The target is a HIRAN domain-containing protein from Chromatiaceae: MSHPQRPAASVHEPCLDEAIIGRHLVIQRSRLAGFRHHEAPALLPALRAGSHLTLTAERDNPHDDDAVAIHWQGHMLGYLPRGENLVVARLLARQRRLSARIRRLVPDAEHNQRLQIEVLMH

The starting binder is a nanobody: QVQLQESGGGLEQAGDSLRLSCAASGLISIFGITGWFRQAPGKEREFVAYISRITGRTYYTNSVKGRFTISRDNAKNTVYLQMNSLKPEDTAVYYCARTDFYTTDFSEEEVHYWGQGTQVTVSS

Computed backbone of the complex, before any changes:
């Protein structure tokens, strides 16, 4: 779906509603660690494929300097698995703009396999 | 827009070794992984091994662990599968496969690009 051209030459900060809409790159797909926490089971009925998730680097995490926490609407869902989090943690530390979304839900799967997410770089 | 070219297949005796290569051309994502699947006659295609381009982490299916080694040469955009201690049950068409993103769930559904396949035949 194309949009009208911006009135002026807009080269520094392209608008989201023209030919550059959807300029993002899927860089990783992962299952979440810790999904079985009490918040996540209660939230499962509200989660959908495509739901927007936020990524937070927890560089002061005493168990993993590269920990990346995953939230949905402010609610903690879990972490990127240890051993799968390095690239994302480093990109966040460099203030690269990343987002995440639910790619697939398997409600009947084992707790750590119920949710697959994907990480996007903008 | 990525093309994968396998080479190195052939006929070997049980116990021998063989090295497969997969050269990639086109727009190669640094986040992707490259690996191998194989398909024996009358069987479903199955995962063999993968390696991450950016981290070098590897994973192997159990039946080849300790016998096969996957490696990469990022400068040549090439991934290798060294197959030692070959067995007749390793006989299959081996397919190079690649994703544009990192994943530990390297299944056929996640694969973006496939090579044409190269035949490996192991006689007893």
């Amino acid at each position: 779906m194309s949009h009208p051209q911006r009135p002026a030459a807009s080269v520094h900060e392209p608008c989201l509603d023209e030919a550059i809409i959807g300029r993002h790159l899927v860089i990783q797909r992962s299952r979440l660690a810790g999904f079985r926490h009490h918040e996540a089971p209660a939230l499962l009925p509200a989660l959908r494929a495509g739901s927007h998730l936020t990524l937070t680097a927890e560089r002061d995490n005493p168990h993993d300097d590269d920990a990346v926490a995953i939230h949905w609407q402010g609610h903690m869902l879990g972490y990127l698995p240890r051993g799968e989090n390095l690239v994302v943690a480093r990109l966040l530390a460099r203030q690269r703009r990343l987002s995440a979304r639910i790619r697939r839900l398997v409600p009947d799967a084992e707790h750590n396999q119920r949710l697959q997410i994907e990480v996007l770089m903008h | 827009q990525v093309q994968l070219q396998e080479s190195g297949g052939g006929l070997e005796q049980a116990g021998d070794s063989l090295r497969l290569s997969c050269a990639a051309s086109g727009l190669i994502s640094i986040f992707g992984i490259t690996g191998w699947f194989r398909q024996a006659p009358g069987k479903e295609r199955e995962f063999v091994a993968y390696i991450s381009r950016i981290t070098g982490r590897t994973y192997y299916t159990n039946s080849v662990k300790g016998r096969f080694t996957i490696s990469r040469d990022n400068a040549k955009n090439t991934v290798y599968l060294q197959m030692n201690s070959l067995k007749p049950e390793d006989t299959a068409v081996y397919y190079c496969a690649r994703t544009d993103f990192y994943t530990t769930d390297f299944s056929e559904e996640e694969v973006h690009y496939w090579g044409q396949g190269t035949q490996v035949t192991v006689s007893s």

The site is built from target strands that carry Leu25 to Arg29, Arg31, Arg103, Arg104, Gln116 and Met121, together with Glu84 in a loop and helical Val87 and Leu91. It combines a hydrophobic patch with a polar region rich in arginine. The nanobody meets it with Phe31 in CDR1 and with Phe101, Tyr102, Thr104, Asp105 and Glu110 in CDR3. Residues are numbered sequentially along each chain, without an antibody numbering scheme.

Each variant is made from the working design, the best so far, and compared with it. The structures and every rise or fall in binding are computed predictions, unconfirmed by measurement.

The first variant makes R57N in CDR2, and computed binding stays level. Arginine and asparagine both only graze target Gly83, which suggests that the long, charged side chain adds little here. The starting sequence remains the working design.

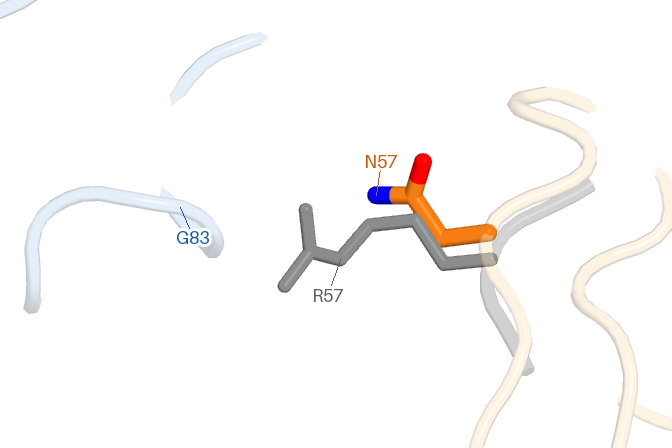
R57N is shown by target Gly83, with the old side chain gray, the new one orange and the target blue. Here and below, any dashes link polar atoms that lie close in one sampled model; a bond that most other predictions lack is treated as absent in the text.

With F101M and Y102L in CDR3, computed binding goes down. Met101 lies against target Val26, Ile27 and Arg29, as the phenylalanine does. Leu102 keeps the backbone hydrogen bonds to target Ile27 and Arg29 and the contact with Gln28, but trades Glu84 for Val87. Flat rings may fit this surface better than aliphatic chains, though the two effects cannot be separated.

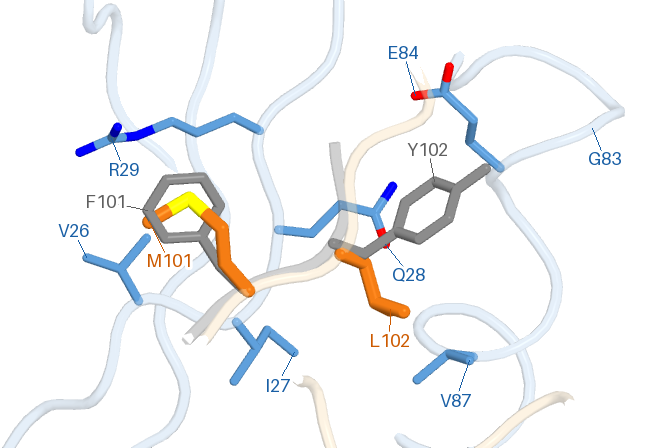
F101M and Y102L appear with target Val26 to Arg29, Glu84 and Val87.

Pairing F101I with T104N lowers computed binding. Ile101 touches the same three target residues as Phe101, and Asn104, like Thr104, hydrogen-bonds to and rests on target Glu84. Binder Asp105 even gains packing against target Arg31, so the contacts do not explain the loss.

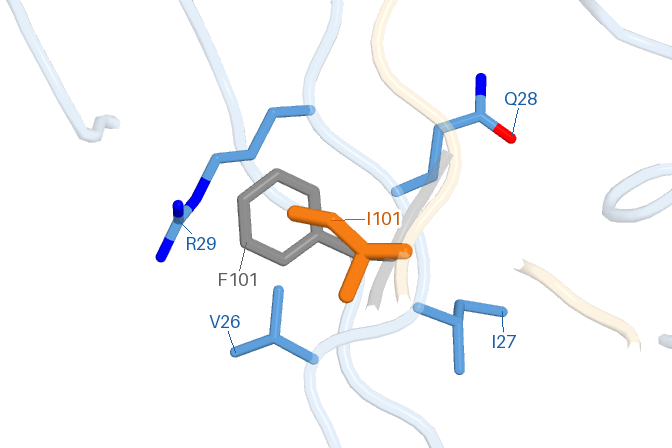
F101I is shown against target Val26 to Arg29.

When F31S in CDR1 is combined with T104L, computed binding goes down sharply, and no reliable complex is predicted. Binder Phe31 normally sits among target Leu25, Ile27, Val87, Leu91 and Met121, a hydrophobic patch that a small, polar serine could hardly cover. Leucine also lacks the hydroxyl that threonine offers target Glu84. Either change may contribute.

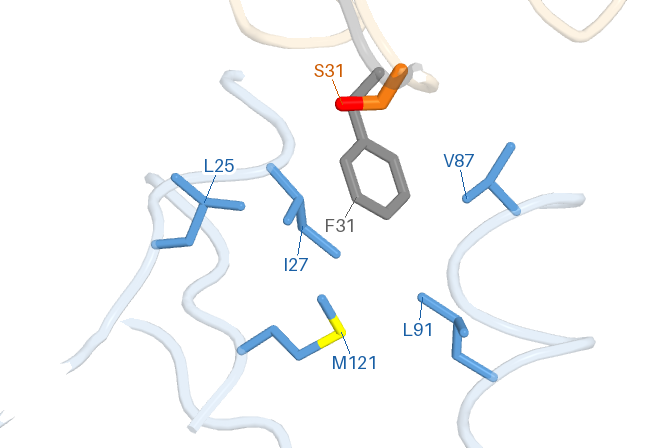
F31S appears among target Leu25, Ile27, Val87, Leu91 and Met121.

I54Y in CDR2 and F101P in CDR3 send computed binding far down, leaving the binder's placement uncertain. Ile54 only brushes target Val87, whereas Phe101 covers part of a target strand. Proline removes that ring and may distort the backbone next to the hydrogen bonds of binder Tyr102, although the bulkier Tyr54 could also interfere.

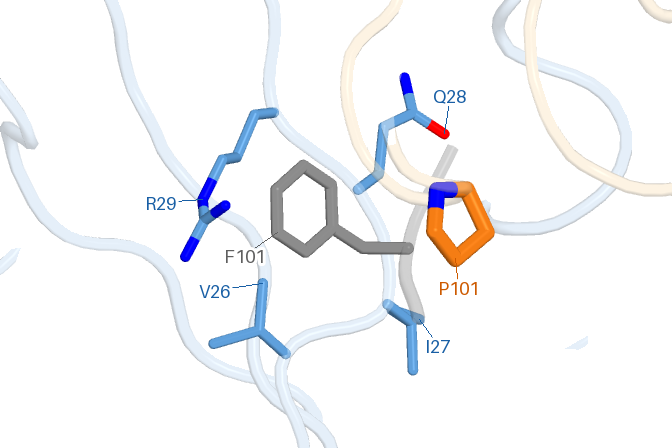
F101P is drawn with target Val26 to Arg29.

For R57Y with D105N, computed binding falls steeply, and the complex cannot be modelled with confidence. Binder Arg57 is peripheral, but Asp105 forms a salt bridge with target Arg31 that neutral asparagine cannot make. The lost charge is a plausible cause, though the new tyrosine cannot be excluded.

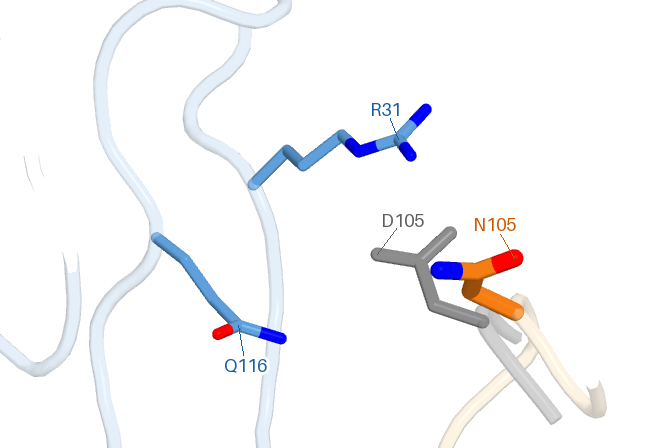
D105N is shown near target Arg31 and Gln116.

T104A is made alone in CDR3, and computed binding goes up. Threonine's hydrogen bond and packing with target Glu84 give way to light contact with Glu84 and Arg29. The contacts do not account for the gain, but a hydrogen bond can cost as much in displaced water as it returns, and a smaller residue may let the loop settle. Ala104 enters the working design.

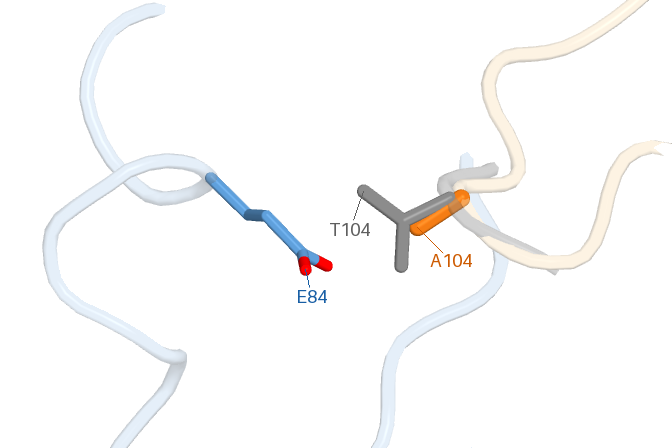
T104A appears beside target Glu84.

The neighboring change T103K leaves computed binding about the same. Lysine lies along target Arg29, which threonine scarcely reaches, and binder Ala104 now presses on target Glu84. Bringing two positive side chains together may cancel the benefit of added contact. Thr103 stays.

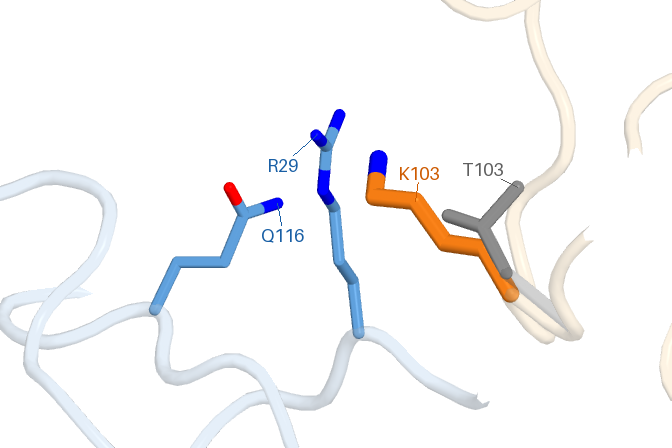
T103K is drawn with target Arg29 and Gln116.

With I33V in CDR1 and Y102F in CDR3, computed binding rises. Neither residue at binder position 33 has a lasting target contact. Phe102 keeps tyrosine's backbone bonds to target Ile27 and Arg29 and its packing against Gln28 and Glu84, so the hydroxyl appears dispensable. Binder Arg57 loosens its contact with target Gly83. Neither change can be credited alone, and both are carried forward.

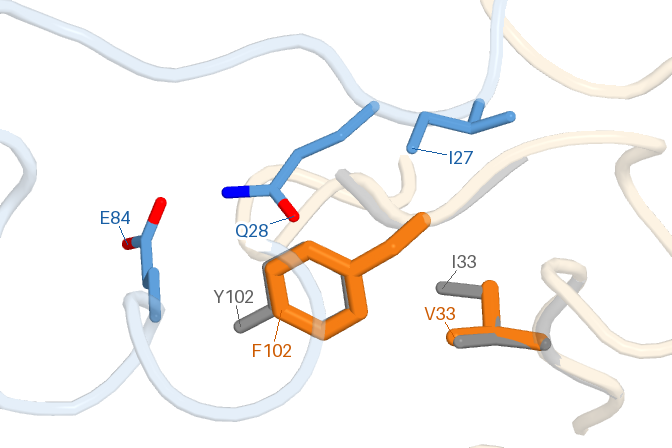
Y102F and I33V are shown with target Ile27, Gln28 and Glu84, the old binder laid onto the new pose.

F101E together with F102W drives computed binding far down, and no dependable pose emerges. Glutamate would put a charge where a ring covers hydrophobic target Val26 and Ile27. Tryptophan may also be too large for the space that Phe102 occupies beside target Gln28 and Glu84.

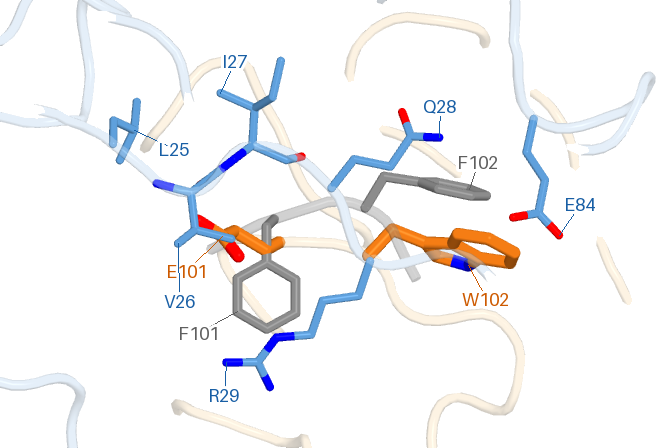
F101E and F102W are laid onto the earlier pose beside target Leu25 to Arg29 and Glu84.

After Y113S, at the end of CDR3, computed binding is essentially unchanged. Neither side chain engages the target steadily, which probably explains why this ring is expendable. The working design retains Tyr113.

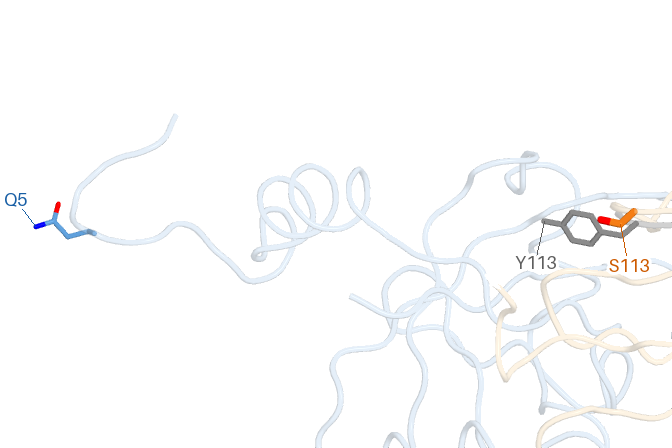
Y113S appears with target Gln5.

Combining I28T in CDR1 with R57I brings computed binding down. Binder position 28 has no steady contact before or after. Arg57 skims target Gly83 and Glu84, while Ile57 skims only Gly83. The binder shifts and its Ala104 settles against target Glu84, but these small differences offer no clear cause.

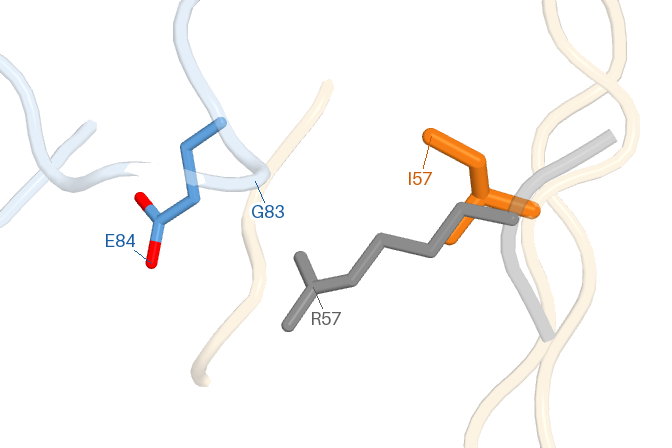
R57I is shown near target Gly83 and Glu84.

When R57T is paired with H112D in CDR3, computed binding goes up. Thr57 gives up arginine's faint contacts, and neither histidine nor aspartate at 112 holds on to the target. The pose shifts, however. Binder Glu110 gains a salt bridge to target Arg103 and a hydrogen bond to Gln116, and binder Ala104 packs against target Glu84. The changes may act indirectly, since a more negative binder should suit an arginine-rich site. Both join the working design, their separate shares unknown.

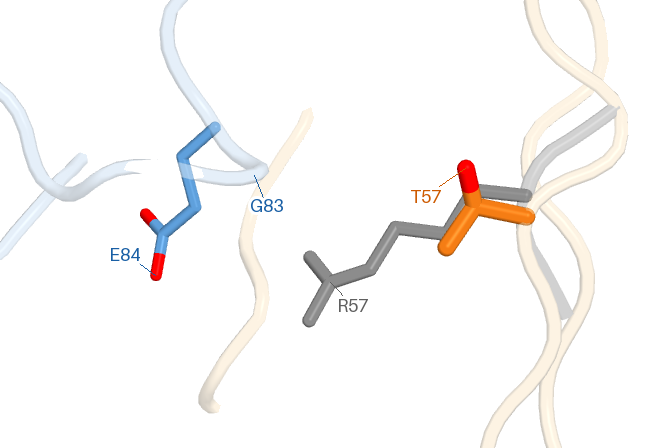
R57T is shown near target Gly83 and Glu84.

F101A and F102V cause a large drop in computed binding, with no trustworthy model of the complex. The two phenylalanines together cover target Val26 to Arg29. Smaller residues could in principle keep the backbone hydrogen bonds, so the result suggests that side-chain packing is needed to hold the loop there.

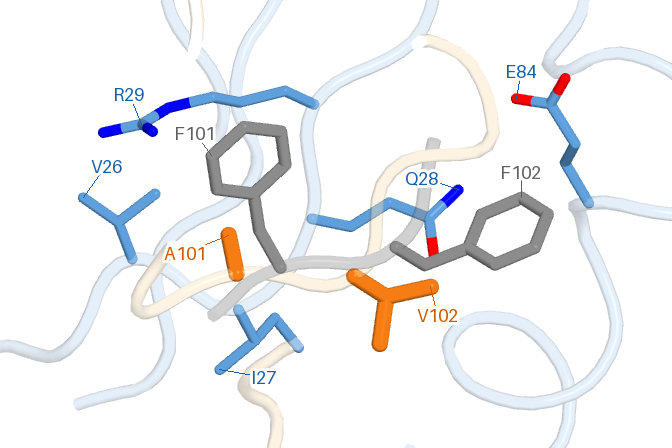
F101A and F102V appear with target Val26 to Arg29 and Glu84.

With A104D and D105S, computed binding goes down. Asp104 adds hydrogen bonds to the target backbone at Arg29 and Arg31 and touches Ser30, but it brings a negative charge close to Glu84, where alanine has none. Ser105 exchanges the salt bridge with target Arg31 for a hydrogen bond to Gln116. Binder Phe31 also loses target Leu91, and binder Glu110 loses Gln116. The new bonds apparently fail to offset poorer charge pairing and lost contacts.

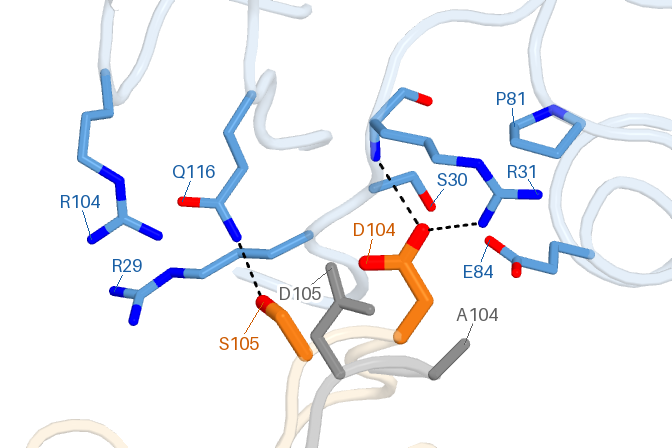
A104D and D105S are drawn with target Arg29, Ser30, Arg31, Glu84 and Gln116.

T103E with D105R takes computed binding steeply down, and the binder can no longer be placed reliably. Thr103 makes only glancing contact with target Arg29, whereas Asp105 packs and pairs with target Arg31. Reversing that charge probably turns attraction into repulsion, though Glu103 is not tested alone.

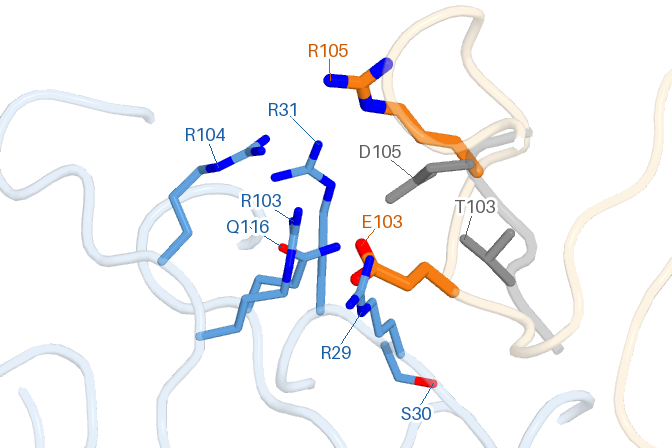
T103E and D105R are laid onto the earlier pose near target Arg29, Arg31, Arg103 and Arg104.

The single change F31D lowers computed binding greatly and leaves no credible pose. This variant isolates the binder ring that contacts five hydrophobic target residues. Aspartate is too short to replace that packing, and burying its charge among nonpolar side chains would probably be costly.

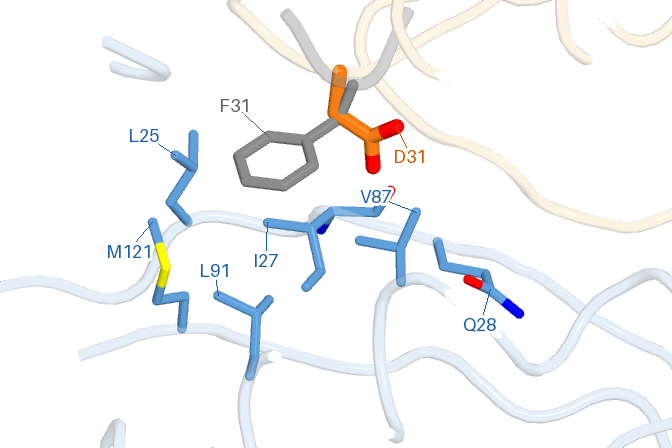
F31D is laid onto the earlier pose among target Leu25, Ile27, Val87, Leu91 and Met121.

For F31N with D100N in CDR3, computed binding goes far down, and the predicted arrangement is unreliable. Binder Asp100 hardly meets target Val26, so losing Phe31 is the likelier cause. Asparagine is neutral, which suggests that the hydrophobic patch disfavors small polar residues even without a charge.

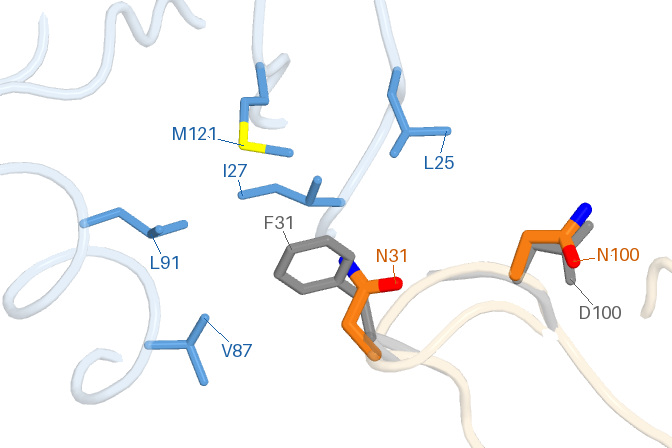
F31N and D100N are shown with target Leu25, Ile27, Val87, Leu91 and Met121.

The best design carries I33V, R57T, Y102F, T104A and H112D. Its computed binding is far above that of the start, and its interface is predicted with confidence. Its sequence is: QVQLQESGGGLEQAGDSLRLSCAASGLISIFGVTGWFRQAPGKEREFVAYISRITGTTYYTNSVKGRFTISRDNAKNTVYLQMNSLKPEDTAVYYCARTDFFTADFSEEEVDYWGQGTQVTVSS

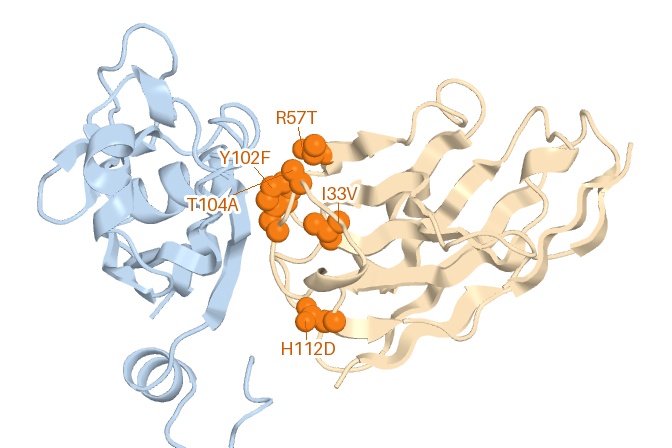
The final complex has the target in pale blue and the binder in pale orange, with side chains that differ from the start as orange spheres.

Against this target, the predictions favor a binder with three aromatic anchors. Phe31 covers the hydrophobic patch, Phe101 lies over target Val26, Ile27 and Arg29, and Phe102 packs beside it while its backbone bonds to the target strand. Around them, the predictions favor a small, neutral alanine at binder position 104, next to target Glu84, and acidic binder residues facing the target's arginines: Asp105 for Arg31, and Glu110 for Arg29 and Arg103. Binder Thr57 and Asp112 are favored as a pair despite making no steady contact.

The predictions argue against polar or charged residues at binder position 31, loss of the rings at 101 and 102, an acid at 104, and removal or reversal of the charge at 105. Of these warnings, only the first is backed by a single change, and the rest are inferred from pairs.